Scientist: This site on a Steitzviridae coat protein sets a strand's polar backbone beside charged side chains and greasy helices. How does one minibinder satisfy all three?

The target is: MAFGATLTLPQVGGNIVLNRINQDGYSSEYLFKDATQQYVAKVRHSKVNRGTKAAPLMYDRHNVEVTQTVYAAGAVAEYYRKVYFVTEQLPSDTNVILADALFDWGLVTANENLTGLLGWQS

The starting binder is: SADRQILEFGFEDRPANGSDDVLSVTVTLDLLRDDTPANRAANQQQFQKLQDALQSFQDAVRARDA

Structure prediction before any mutation:
């Protein structure tokens, strides 16, 4: 399962649009970069056994991770903030298709956590 | 079992003071997919767990940076 060519992070003051810079069958990487900061998003897909070895119960695992790095400026050292989330569901669970979860994350106004991720002290 | 969805959230924060005093937290939610009143109540408690953990994490970041 793969995201499209861009990944949009809604935030106060406007959207941050990341462009895909790497992709293989199991992962994608996205980048936004300007003179002051960068955002790197990584999307990974894997499987995990939530049963036993003798009676396996294989879940599809989807991991989305975003790292904001703010470059050093004056007396302020470079710093970063990272958030990730993981979904796990059985392959037969058609109601849990991993959407552009990072994209939808910023559109939920009742969930200030996504806005807080990008600017912790907002 | 087969009616569950697992959501995991993780947060990390490296301070702007040049130190390696990184704070992190991981929260795992175990959600019940079937739409029943009991499952809705259980799932709300799981979402409250996430809200509480994020608030605690933000408070810890503020205290580290104070």
């Amino acid at each position: 399962m793969a995201f499209g060519a861009t990944l949009t992070l809604p935030q106060v003051g406007g959207n941050i649009v990341l462009n895909r810079i790497n992709q293989d069958g199991y992962s994608s990487e996205y980048l936004f970069k300007d003179a002051t900061q960068q955002y790197v998003a990584k999307v990974r897909h894997s499987k995990v056994n939530r049963g036993t070895k003798a009676a396996p119960l294989m879940y599809d695992r989807h991991n989305v991770e975003v790292t904001q790095t703010v470059y050093a400026a004056g007396a302020v050292a470079e710093y970063y903030r990272k958030v990730y989330f993981v979904t796990e569901q059985l392959p037969s669970d058609t109601n849990v298709i991993l959407a552009d979860a990072l994209f939808d994350w910023g559109l939920v106004t009742a969930n200030e956590n996504l806005t807080g991720l990008l600017g912790w002290q907002s | 079992s087969a009616d569950r969805q697992i959501l995991e959230f993780g947060f990390e924060d490296r301070p702007a003071n040049g130190s390696d005093d990184v704070l992190s937290v991981t929260v795992t939610l175990d959600l019940l997919r079937d739409d029943t009143p009991a499952n809705r109540a259980a799932n709300q408690q799981q979402f409250q767990k996430l809200q509480d953990a994020l608030q605690s994490f933000q408070d810890a970041v503020r205290a580290r940076d104070a």

Colleague: It begins by pairing its first strand with the target's. All structures and binding effects here are computed, not measured, and may be mistaken.

Scientist: Does the binder gain or lose affinity with R14→V?

Colleague: It loses heavily, by prediction. Arginine lies against target Y80 and pairs with its backbone. Valine may be too short to cover that ring, but it yields no reliable complex to inspect.

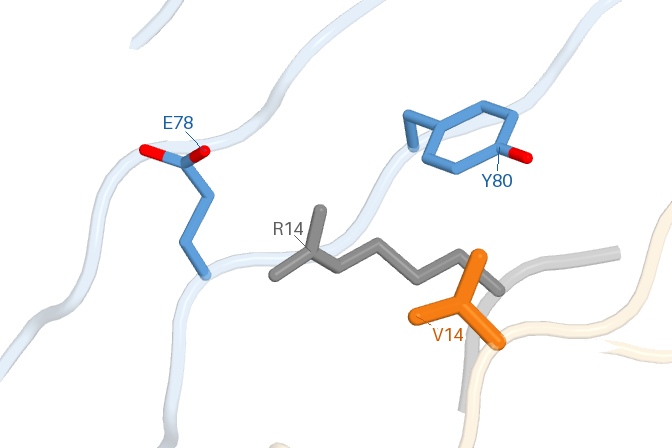
R14→V beside target E78 and Y80, with the old side chain gray, the new orange and target residues blue. Dashes in these pictures mark polar contacts in a single prediction; only those that persist from model to model count as bonds in the text.

Scientist: True or false: G10→V boosts affinity.

Colleague: False; predicted affinity plunges. Glycine makes a backbone hydrogen bond with target Y84. Valine leaves the docking uncertain, perhaps because its branching crowds the pairing.

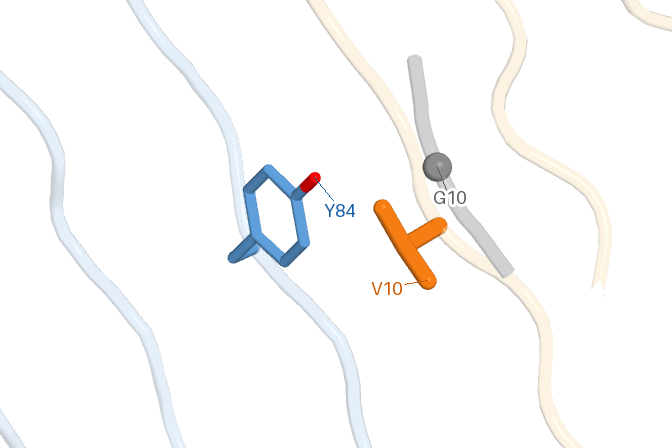
G10→V beside target Y84.

Scientist: Is binding preserved, improved or reduced after R33→H?

Colleague: Preserved, in the model. This loop residue gives up its salt bridge to target D93 but rests against D93 and N95, so the bridge seems dispensable. The incumbent, our best design so far, keeps arginine.

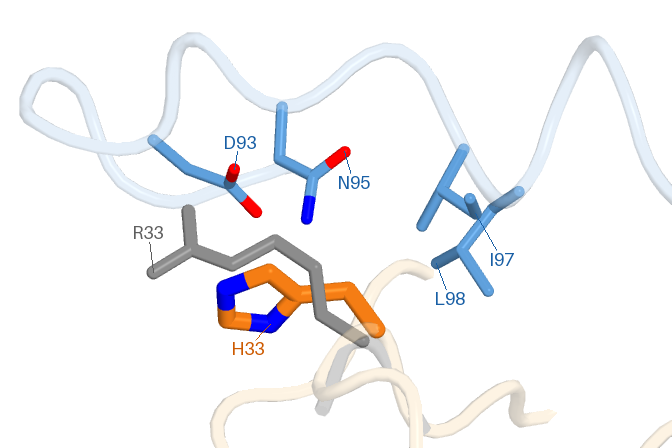
R33→H near target D93, N95, I97 and L98, with the old binder overlaid on the new pose.

Scientist: Does Q5→N gain or lose affinity?

Colleague: Neither, as computed. The shorter amide still hydrogen-bonds from the strand to target D93. Glutamine stays.

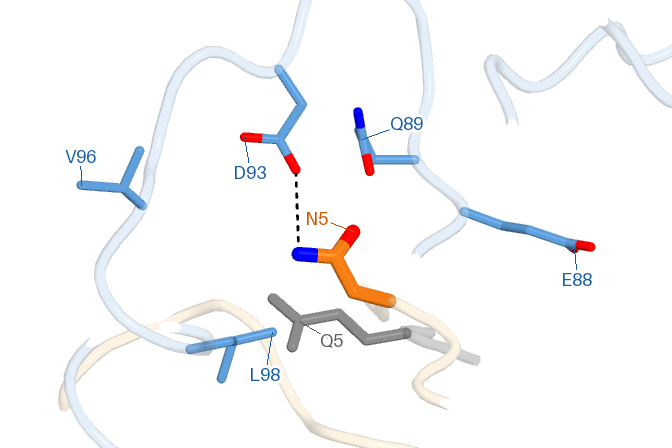
Q5→N near target E88, Q89, D93, V96 and L98.

Scientist: True or false: G18→L with V22→I strengthens binding.

Colleague: False; predicted binding weakens. In the binder's loop, leucine packs against target A77, while isoleucine, like valine, only grazes target Y80. Binder A16 loses its backbone bond to target A77, a possible cost, though neither substitution is isolated.

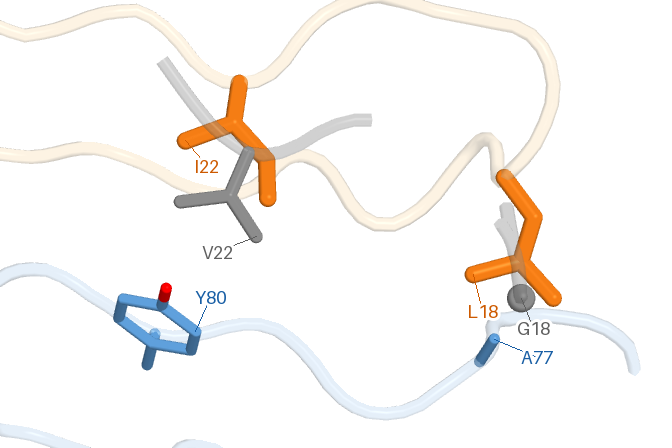
G18→L and V22→I near target A77 and Y80.

Scientist: How does binding fare after E12→L?

Colleague: It is predicted to fall sharply, with no dependable docking. Glutamate hydrogen-bonds to target Y80, and both packs and pairs with target K82. Leucine's side chain cannot hydrogen-bond, which may explain the loss.

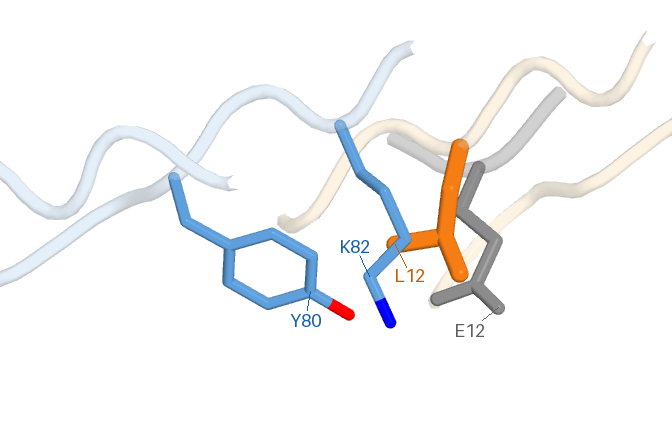
E12→L beside target Y80 and K82.

Scientist: Does the candidate with A16→L and F57→L gain or lose?

Colleague: It loses greatly in predicted affinity and cannot be placed reliably. Binder A16 bonds to target A77's backbone and touches target Y79, whereas binder F57, in the helix, has no lasting target contact. Either loop fit or the binder's own fold could suffer.

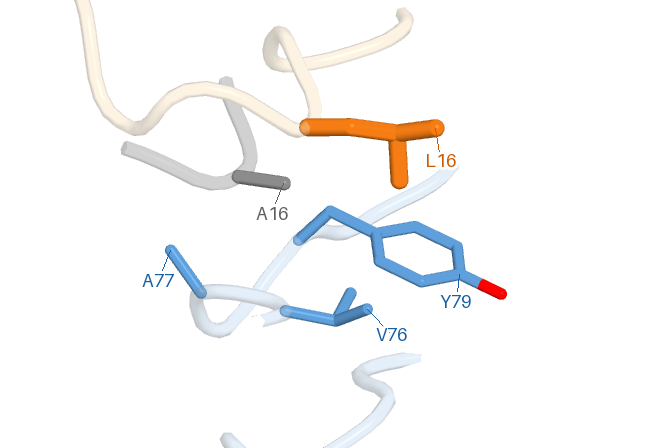
A16→L near target V76, A77 and Y79.

Scientist: True or false: L7→M with D13→L raises affinity.

Colleague: False; modelled affinity drops. Methionine reaches beyond target T87 to A99, L102 and F103, but leucine at binder position 13 forfeits the salt bridge to target R81. That loss may outweigh the added packing.

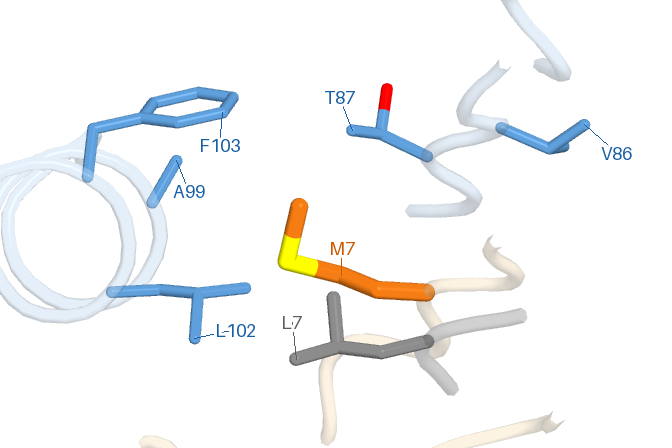
L7→M near target V86, T87, A99, L102 and F103.

Scientist: Is binding preserved, improved or reduced with I6→K?

Colleague: Improved, by prediction, making this the incumbent. Isoleucine packs against target R50 and pairs with target E88's backbone; lysine merely brushes that strand. Binder L54 and Q58 gain contacts with target G116, but the local contacts don't explain the improvement.

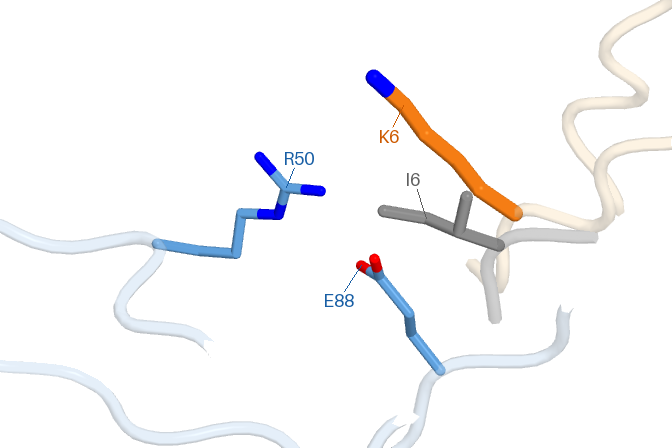
I6→K beside target R50 and E88.

Scientist: Does adding L7→F and N43→W gain or lose affinity?

Colleague: It gains in the model, and both carry forward. Phenylalanine keeps leucine's contacts with target T87 and L102, adding L98 and A99. From the binder's helix, tryptophan covers target I97, L98 and A101, where asparagine only skims L98. Burying this greasy surface plausibly helps, though the credit cannot be divided.

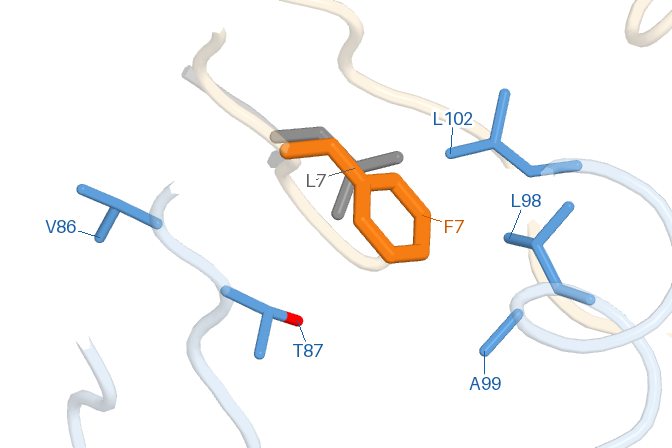
L7→F near target V86, T87, L98, A99 and L102.

Scientist: True or false: Q51→E boosts affinity.

Colleague: False; computed affinity stays level. Either helix residue leans on target W105, and glutamate's extra contact with target N111 brings no evident benefit. Glutamine remains.

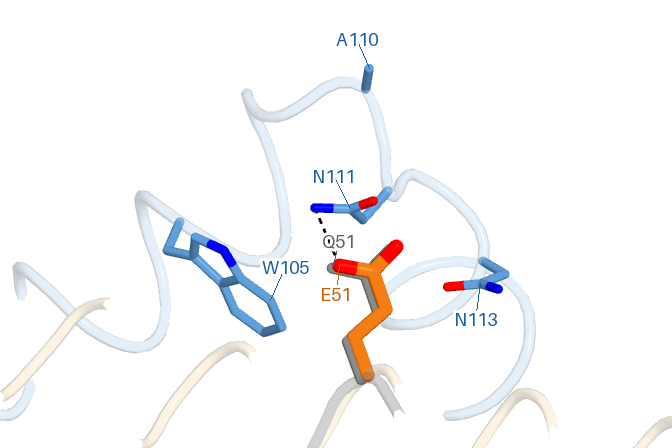
Q51→E near target W105, A110, N111 and N113.

Scientist: What happens to binding with E8→D and G10→A?

Colleague: A large reduction is predicted. Both positions keep their backbone bonds, but aspartate loses glutamate's hydrogen bond and packing with target Y84, while alanine now presses on that residue. Shorter reach, crowding or both could be responsible.

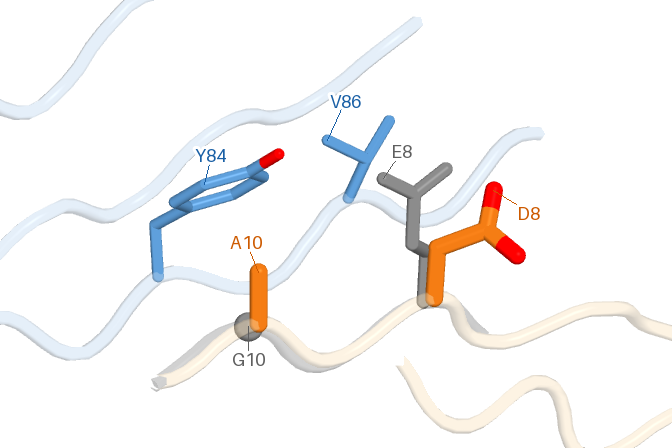
E8→D and G10→A beside target Y84 and V86.

Scientist: Does V22→W gain or lose affinity?

Colleague: It loses, by prediction. Valine grazes target Y80 from the loop, and tryptophan finds no stable partner, so its bulk apparently buys nothing. Binder S1 and A2 also lose bonds to target Y59, but the cause is unclear.

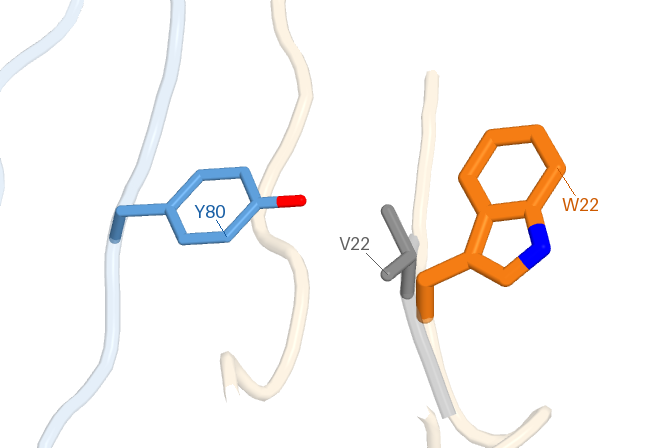
V22→W near target Y80.

Scientist: True or false: E8→D with D13→K improves binding.

Colleague: False; expected affinity goes down. Aspartate again loses hold of target Y84, and lysine replaces the salt bridge to target R81 with a nearby like charge. Repulsion probably contributes, despite a new bridge between binder R14 and target E78.

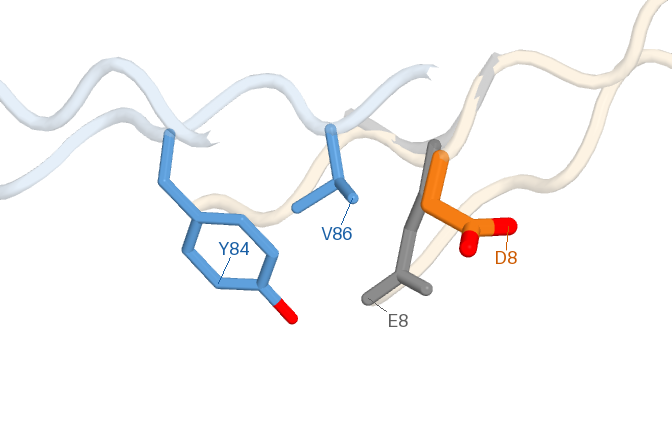
E8→D beside target Y84 and V86.

Scientist: Is binding preserved, improved or reduced following Q48→D?

Colleague: Preserved, as modelled. This helix glutamine scarcely reaches target W105, and aspartate makes no persistent contact, so little seems at stake. The incumbent stands.

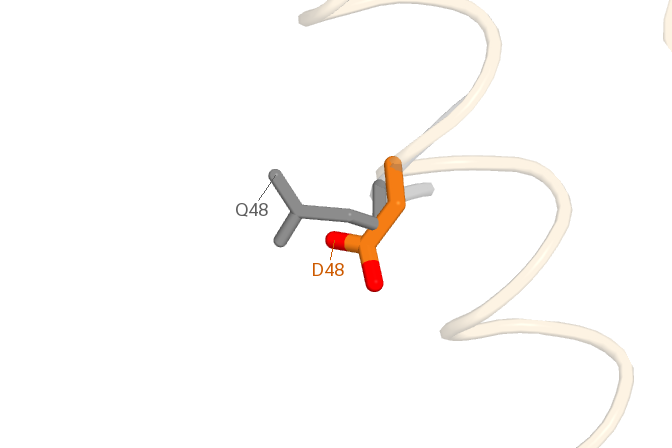
Q48→D, with no target residue close enough to draw.

Scientist: Does A16→F gain or lose?

Colleague: Neither; predicted affinity is about the same, and alanine stays. Phenylalanine retains the backbone bond to target A77 and packing on target Y79, adding target V76. Bulk appears tolerated here, so size alone is unlikely to explain the earlier A16→L, F57→L candidate.

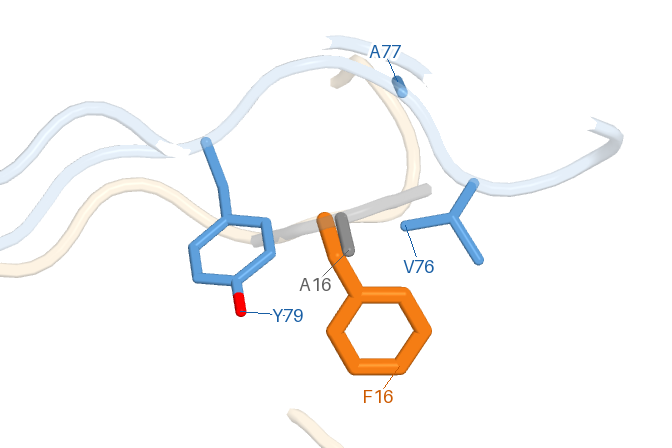
A16→F near target V76, A77 and Y79.

Scientist: True or false: K6→V increases affinity.

Colleague: True, predicted affinity rises, and valine is kept. Lysine puts positive charge near target R50. Valine removes it, packs against target R50 and E88, and restores the backbone bond to E88. Relieved repulsion may help, but isoleucine makes the same contacts and trails lysine in an earlier background, so size or context may also matter.

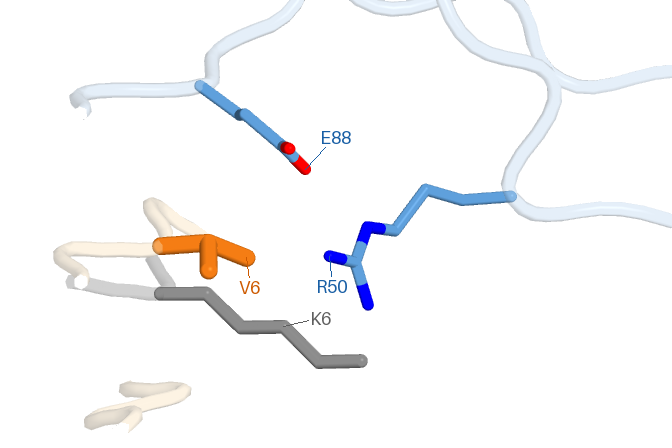
K6→V beside target R50 and E88.

Scientist: Which candidate is best overall?

Colleague: The one carrying I6→V, L7→F and N43→W. It is predicted to bind far better than the start, with a confidently modelled interface.

Its sequence is: SADRQVFEFGFEDRPANGSDDVLSVTVTLDLLRDDTPANRAAWQQQFQKLQDALQSFQDAVRARDA

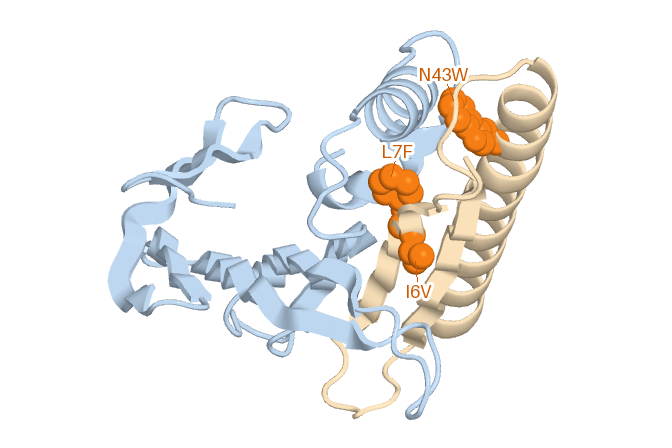
The whole final complex, with the target pale blue, the binder pale orange and side chains differing from the start as orange spheres.

Scientist: What does this target want from a binder?

Colleague: The predictions favor a strand whose positions 6, 8, 10, 12 and 14 pair with the target's backbone from E88 to Y80. Along it they prefer valine at 6 beside target R50, glutamate at 8 and glycine at 10 beside target Y84, and glutamate at 12 and arginine at 14 against target Y80. Aspartate at 13 complements target R81.

They also favor aromatic cover for the target's helical surface around L98, supplied jointly by binder F7 and W43, with binder F9, F11 and F47 extending the hydrophobic contact. Binder positions 5, 16, 33, 48 and 51 each tolerate a single substitution without benefit.

The predictions argue against making the strand's charged residues at 12 to 14 greasy, branching position 10 or putting tryptophan at 22. Less certainly, since these come only in paired substitutions, they discourage shortening binder E8 or facing target R81 with a positive charge.